The target is muconolactone delta-isomerase from Amycolatopsis acidiphila, and the binder is a helical minibinder of 93 residues.

Target sequence: MEFLVRQQNNTPPEEREALRPKERARAQELREAGILVKIWRVLGSTDSIALYEAADADALHEALLSLPTARWMKFQVEPLVTHPQEKKT

Starting binder sequence: ETAEEIIERLRNDPEYEQVGLQMAFFYNQSQQQPDNFEQLAYNAKQAVEDFIYDQVEDEEEKAELREDFEVVREEAERLARRARRSGGGRRRR

Backbone model:
């Protein structure tokens, strides 16, 4: 199941710098697991938009909370289903 | 090298085009939103540092990009201060 997630990142400056290696390492683990599919930076911000693949909302929740900066982040989650125009019968 | 020359140079280089775009956006937005300068500058700095961490291996190149950003930031700050002068006194050169 796919989820489009806007990720507001309010990590304090010193914590952001200190945590960047751990954040990248965790993101890599999620990519290798097929959970983090793609990430965009929102221009002119510290926000990102990410596409996740997870079995259900509980699996997504665990993935998001596993991010080292999660305590300073807010997530807006849009669960997605296949649009009828994409299906071939 | 001026902020505009730095931005043009970075945007004309395929390796640095995206960080050049971030600096261009920040530079232009500082003029349109002078009261938001500190937030715009912080956001641009984080975009530069993310680019450096993700894409740049050479320590000299990292230092050059950081210096490039500082030049852009200083000029952007002068423009933001100029835009706000109508509301109060400022030091002048």
């Amino acid at each position: 199941m796919e989820f489009l997630v806007r990720q507001q990142n309010n990590t304090p400056p010193e914590e952001r710098e200190a945590l960047r290696p751990k954040e990248r390492a965790r993101a890599q683990e999620l990519r290798e697991a097929g959970i983090l599919v793609k990430i965009w930076r929102v221009l002119g911000s510290t926000d990102s938009i990410a596409l996740y693949e997870a079995a259900d909302a509980d699996a997504l929740h665990e993935a998001l909370l596993s991010l080292p900066t999660a305590r300073w982040m807010k997530f807006q989650v849009e669960p997605l289903v296949t649009h009828p125009q994409e299906k071939k019968t | 090298e001026t902020a505009e020359e730095i931005i043009e140079r970075l945007r004309n280089d395929p390796e640095y085009e995206q960080v050049g775009l971030q600096m261009a956006f920040f530079y232009n937005q500082s003029q349109q939103q002078p009261d938001n300068f500190e937030q715009l500058a912080y956001n641009a700095k984080q975009a530069v540092e993310d680019f450096i961490y993700d894409q740049v291996e050479d320590e000299e190149e990292k230092a050059e990009l950081r210096e490039d950003f500082e030049v852009v930031r200083e000029e952007a700050e002068r423009l933001a201060r100029r835009a706000r002068r109508s509301g109060g006194g400022r030091r002048r050169r």

The site on the target takes in the helical residues P13, R16, R20, P21 and R24, the strand residue R41, and the loop residues T11, V42, L43, G44, S45 and T46. The binder meets it with helices 2 and 3. All structures and binding effects described here are predicted by computation, and none has been measured. Each design makes one replacement in the template, meaning the best design so far, and is compared with it.

Q: What's the verdict on Q22->E in binder helix 2?

A: Favourable: predicted binding improves. Q22 only grazes the target's R41, L43 and G44. Glutamate is about the same size but negatively charged, and it forms a salt bridge with R41, packs against L43 and hydrogen-bonds to the G44 backbone. The binder's L21 also settles against L43. Pairing an acid with the arginine probably anchors this helix beside the loop. This design becomes the template.

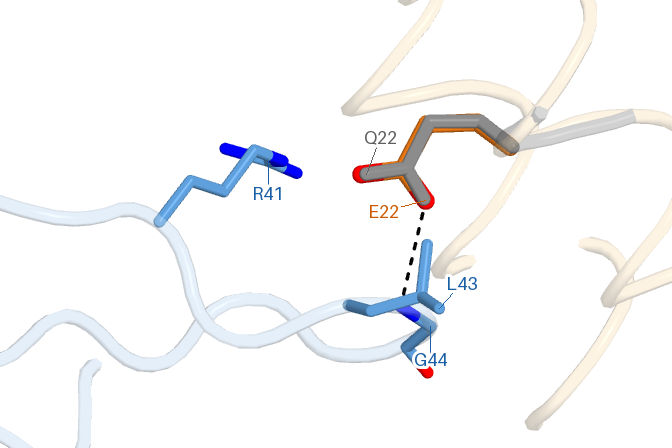
Q22->E is shown with target R41, L43 and G44, with the old side chain in gray, the new one in orange and target residues in blue. In every panel, a dashed line is a polar contact in that particular model; the discussion ignores those that don't recur across predictions.

Q: What would you expect if F25->L were applied to helix 2 of the template?

A: Expect weaker binding, likely. F25 lies against the target's L43 and G44, whereas leucine reaches only L43. The binder's N43 also stops packing against G44, although its Y42 gains a hydrogen bond to the target's T11 backbone and its Q46 gains one to R16. These mixed changes give no clear cause for the decline. The template keeps F25.

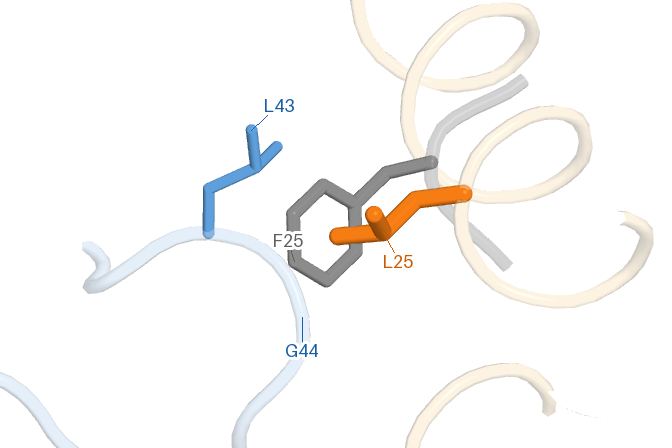
F25->L is shown with target L43 and G44.

Q: True or false: Q46->D, in helix 3, would cost the binder some of its binding to the target.

A: False; it is predicted to gain binding. Q46 packs against the target's R16 and T46 and hydrogen-bonds to R20. Aspartate keeps that packing and forms salt bridges with R16, R20 and R41. Nearby, the binder's N43 backbone gains a hydrogen bond to R41, and its D50 pairs with R16. A negative charge amid these arginines appears to serve better than a neutral amide. D46 joins E22 in the template.

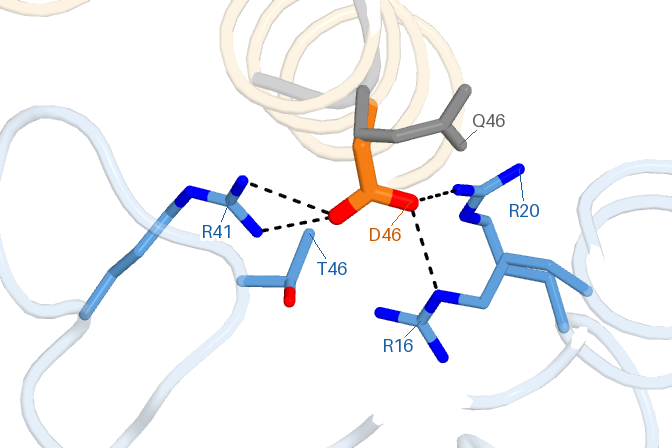
Q46->D is shown with target R16, R20, R41 and T46.

Q: Characterise the effect of E77->R, in binder helix 4, on binding to the target.

A: Neutral: predicted binding is essentially unaltered. Neither glutamate nor arginine makes a lasting contact with the target from here, which is probably why even a reversal of charge is tolerated. The template keeps E77.

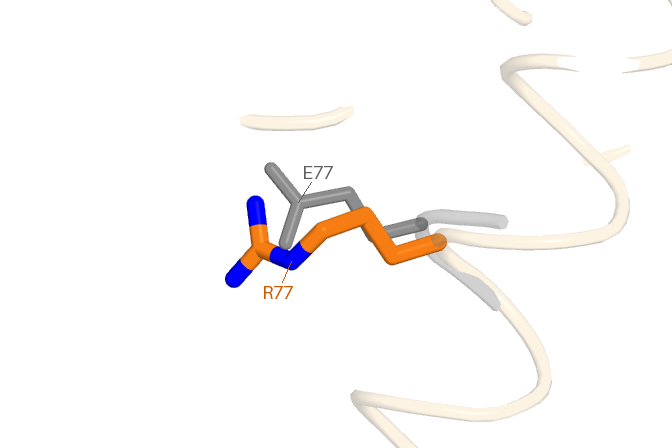
E77->R is shown, with no target residue near enough to draw.

Q: What's the verdict on L21->M in binder helix 2?

A: Neutral, with modelled binding about the same. The binder's L21 rests against the target's L43, and the more flexible methionine only brushes it. Loosening this hydrophobic contact seems to cost little. L21 stays.

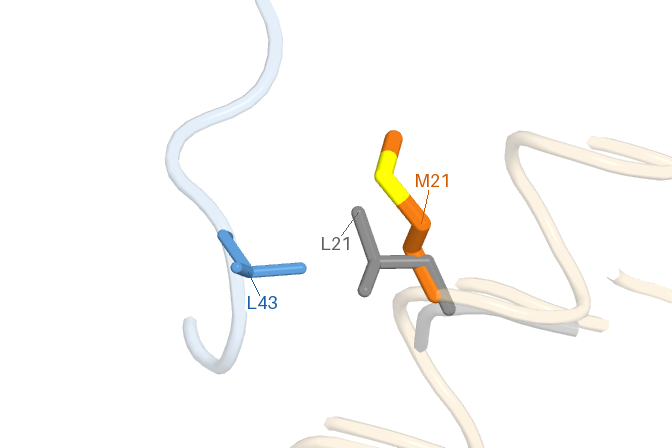
L21->M is shown with target L43.

Q: What would you expect from D54->Q in binder helix 3?

A: Expect binding to weaken. D54 both packs against the target's R24 and forms a salt bridge with it. Glutamine preserves the packing but has no charge to offer. The binder's D50 also loses its salt bridges to R16 and R24, and its N43 backbone loses the hydrogen bond to R41. The acid at position 54 may therefore help hold the rest of the helix in place along the arginines. The template keeps D54.

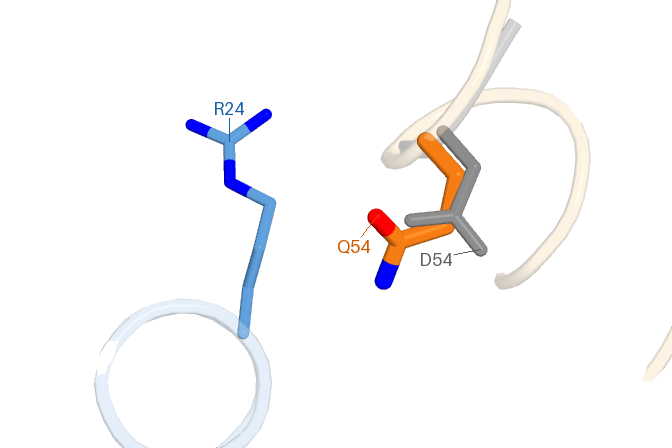
D54->Q is shown with target R24.

Q: True or false: L21->F, in helix 2, would cost the binder some of its binding.

A: True, the prediction is that some binding is lost. Phenylalanine makes only glancing contact with the target's L43, where leucine packs against it. Methionine loosens the same contact with no clear penalty, so that change alone cannot explain the result. The bulky, rigid ring may be harder to accommodate. L21 is retained.

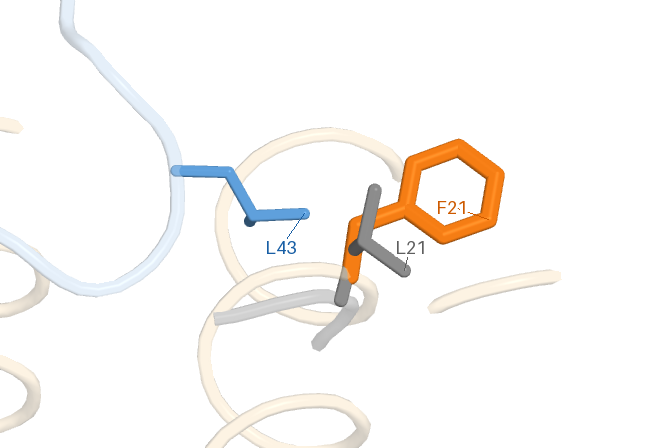
L21->F is shown with target L43.

Q: Characterise the effect of Y42->F, in binder helix 3, on binding.

A: Neutral: computed binding hardly changes. In the template, Y42 packs against the target's P13 and T46 and hydrogen-bonds to the T11 backbone. Phenylalanine lacks the hydroxyl and loses that bond, but it keeps the packing and adds contact with R16. The binder's D50 loses its salt bridge to R16. Ring packing seems to matter more here than the hydroxyl does. Y42 stays in the template.

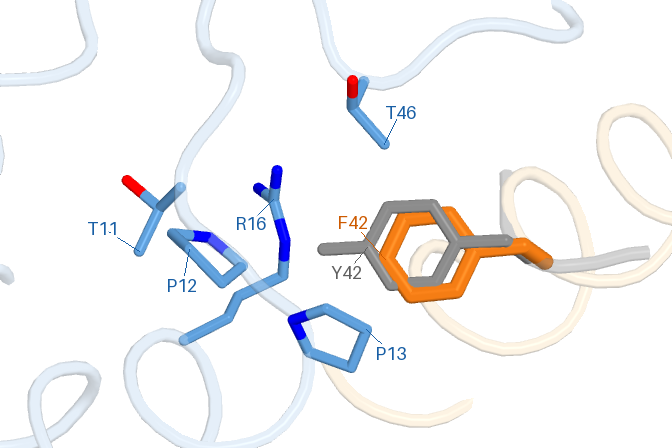
Y42->F is shown with target T11, P12, P13, R16 and T46.

Q: What's the verdict on E22->W in binder helix 2?

A: Strongly unfavourable, with much weaker predicted binding. Tryptophan still packs against the target's L43, but glutamate's salt bridge with R41 and its hydrogen bond to the G44 backbone both disappear. A large hydrophobic surface apparently cannot stand in for these polar interactions. The template keeps E22.

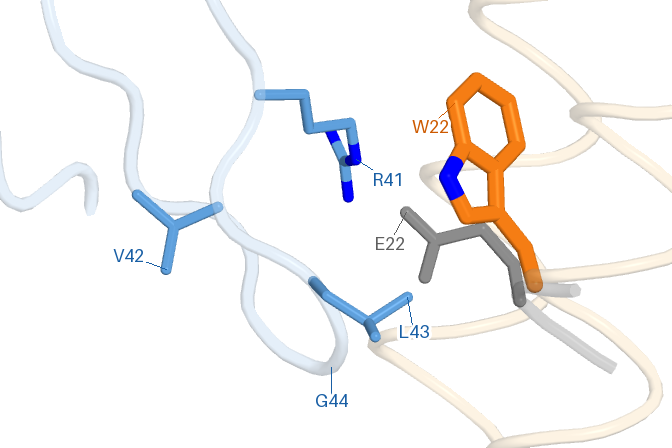
E22->W is shown with target R41, V42, L43 and G44.

Q: What would you expect if D46->G were applied to binder helix 3?

A: Expect far weaker binding. Aspartate forms salt bridges with the target's R16, R20 and R41 and packs against R16 and T46. Glycine, with no side chain, is left barely in reach of any of them. The binder's N43 loses its backbone hydrogen bond to R41, A47 loses its packing against R41, and D50 loses its salt bridge to R16, while Y42 gains contact with R16. Removing the central acid probably accounts for much of the drop, and glycine may also destabilise the helix. D46 is retained.

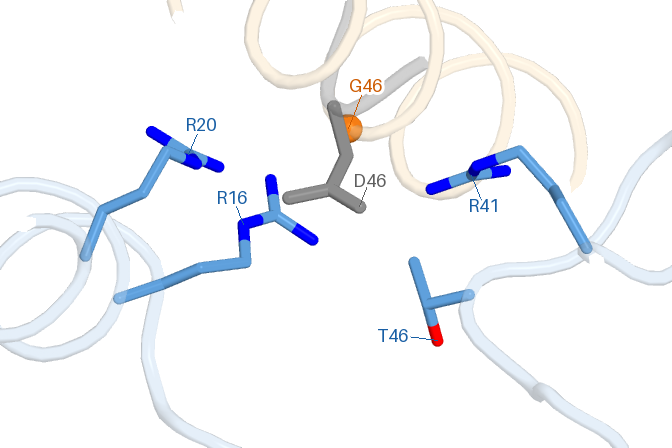
D46->G is shown with target R16, R20, R41 and T46.

Q: True or false: E22->I, in helix 2, would cost the binder some of its binding.

A: True, and the predicted loss is large. Isoleucine gives up the salt bridge with the target's R41 and the hydrogen bond to the G44 backbone, and it scarcely reaches L43. Glutamine, tryptophan and isoleucine all fare worse than glutamate here, which suggests that the position needs a carboxylate able to reach R41. E22 stays.

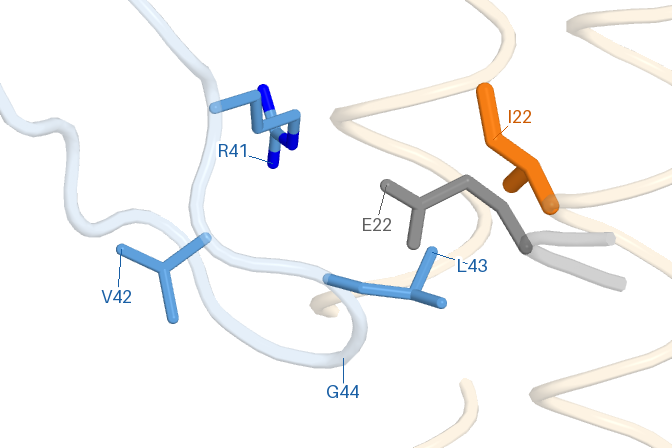
E22->I is shown with target R41, V42, L43 and G44.

Q: Characterise the effect of D68->A, in binder helix 4, on binding.

A: Neutral: binding is predicted to stay much as it is. Neither residue holds a contact with the target. Unlike the acids at binder positions 22, 46 and 54, this one has no target arginine as a partner, which probably explains why it can be spared. The template keeps D68.

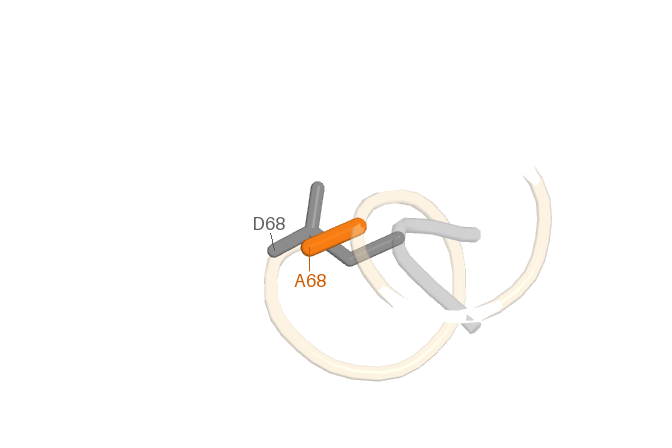
D68->A is shown, with no target residue near enough to draw.

Q: What's the verdict on F69->Y in binder helix 4?

A: Favourable: modelled binding improves. The replacement adds a hydroxyl to the ring, but neither side chain engages the target in a sustained way. The only change at the interface is that the binder's D50 loses its salt bridge to R16, so the contacts do not explain the gain. An effect on the binder's own fold is possible but unconfirmed. Y69 joins E22 and D46 in the template.

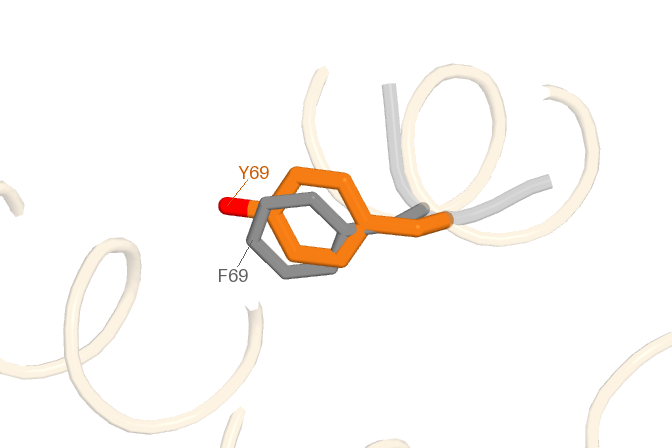
F69->Y is shown, with no target residue near enough to draw.

Q: What would you expect if L21->P were applied to binder helix 2?

A: Expect roughly unchanged binding. Leucine's packing against the target's L43 dwindles to a light touch, as it does with methionine and phenylalanine. Proline often disrupts helices, yet it carries no clear penalty here. Close packing from this position looks dispensable, since of these replacements only the aromatic one fares worse. L21 remains in the template.

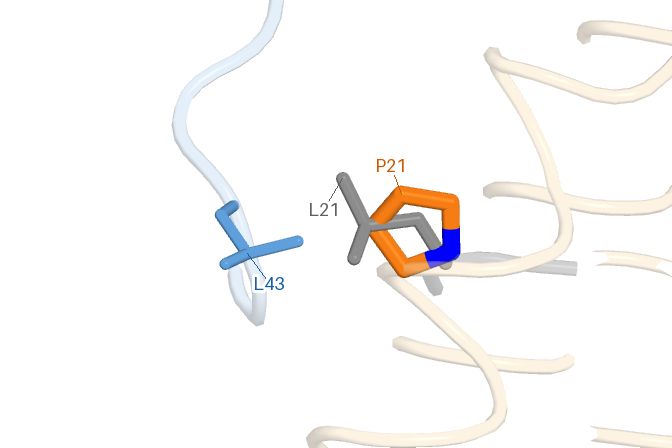
L21->P is shown with target L43.

Q: True or false: Y53->W, in helix 3, would cost the binder some of its binding.

A: False; predicted binding is retained at about the same level. Tyrosine and tryptophan both lie against the target's R20, P21 and R24. Either ring can cover the proline and the nonpolar stems of the arginines, and the larger one finds no new partner. The template keeps Y53.

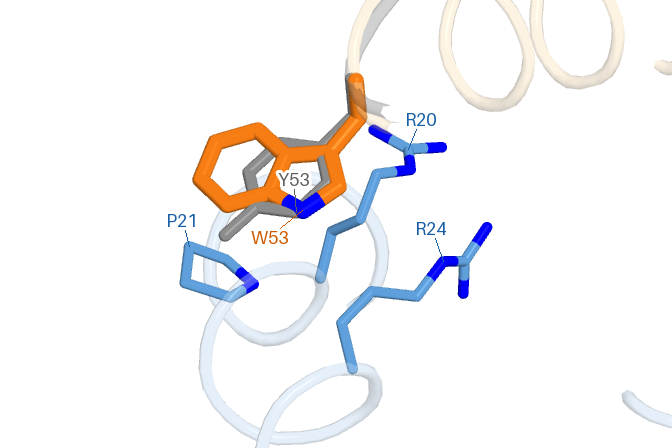
Y53->W is shown with target R20, P21 and R24.

Q: Characterise the effect of F25->S, in binder helix 2, on binding.

A: Neutral: computed binding is about the same. Serine keeps contact with the target's L43 but loses phenylalanine's contact with G44, while the binder's D50 regains its salt bridge to R16. Leucine also loses G44 and does worse, so neither that contact nor side-chain size accounts for both results. F25 stays.

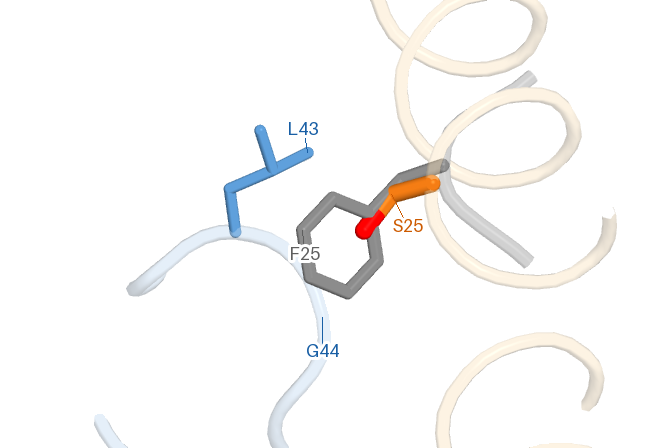
F25->S is shown with target L43 and G44.

The best design overall carries Q22->E/Q46->D/F69->Y. It is predicted to bind far better than the starting binder, and its interface is modelled with confidence.

Final binder sequence: ETAEEIIERLRNDPEYEQVGLEMAFFYNQSQQQPDNFEQLAYNAKDAVEDFIYDQVEDEEEKAELREDYEVVREEAERLARRARRSGGGRRRR

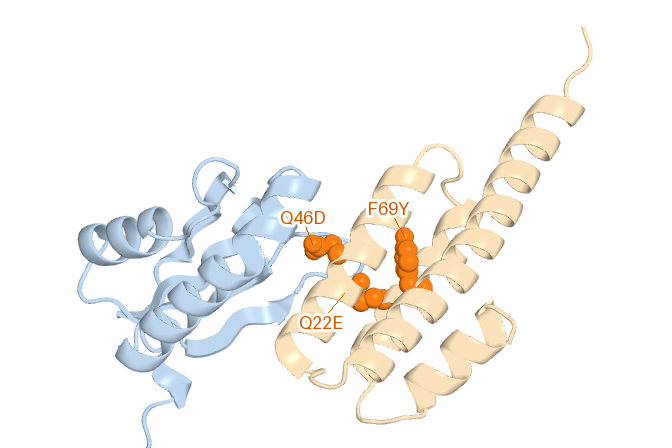
The final complex is shown with the target in pale blue, the binder in pale orange and the side chains that differ from the start as orange spheres.

Above all, the predictions favour a binder that sets acids against this target's arginines. Binder E22 pairs with R41 while contacting L43 and the G44 backbone, D46 sits among R16, R20 and R41, and D54 pairs with R24. Binder D50 adds salt bridges to R20, R24 and R41, though it is never itself replaced. Charge seems to count where it has a partner, since changing it at positions 68 and 77 makes little difference.

Around the acids, the modelled interface uses an aromatic ring at binder position 42, tyrosine or phenylalanine, against the target's P13 and T46. Another at 53, tyrosine or tryptophan, covers R20, P21 and R24. The binder's N43 and A47, both untested, contact the G44 loop and R41 respectively, while its L21 and F25 rest on L43 and tolerate some replacements. Away from the interface, tyrosine is favoured over phenylalanine at 69 for reasons the contacts do not reveal.

The predictions argue most strongly against hydrophobic replacements such as tryptophan or isoleucine at binder position 22 and against glycine at 46. They also disfavour glutamine in place of the acid at 22, 46 or 54, phenylalanine at 21 and leucine at 25.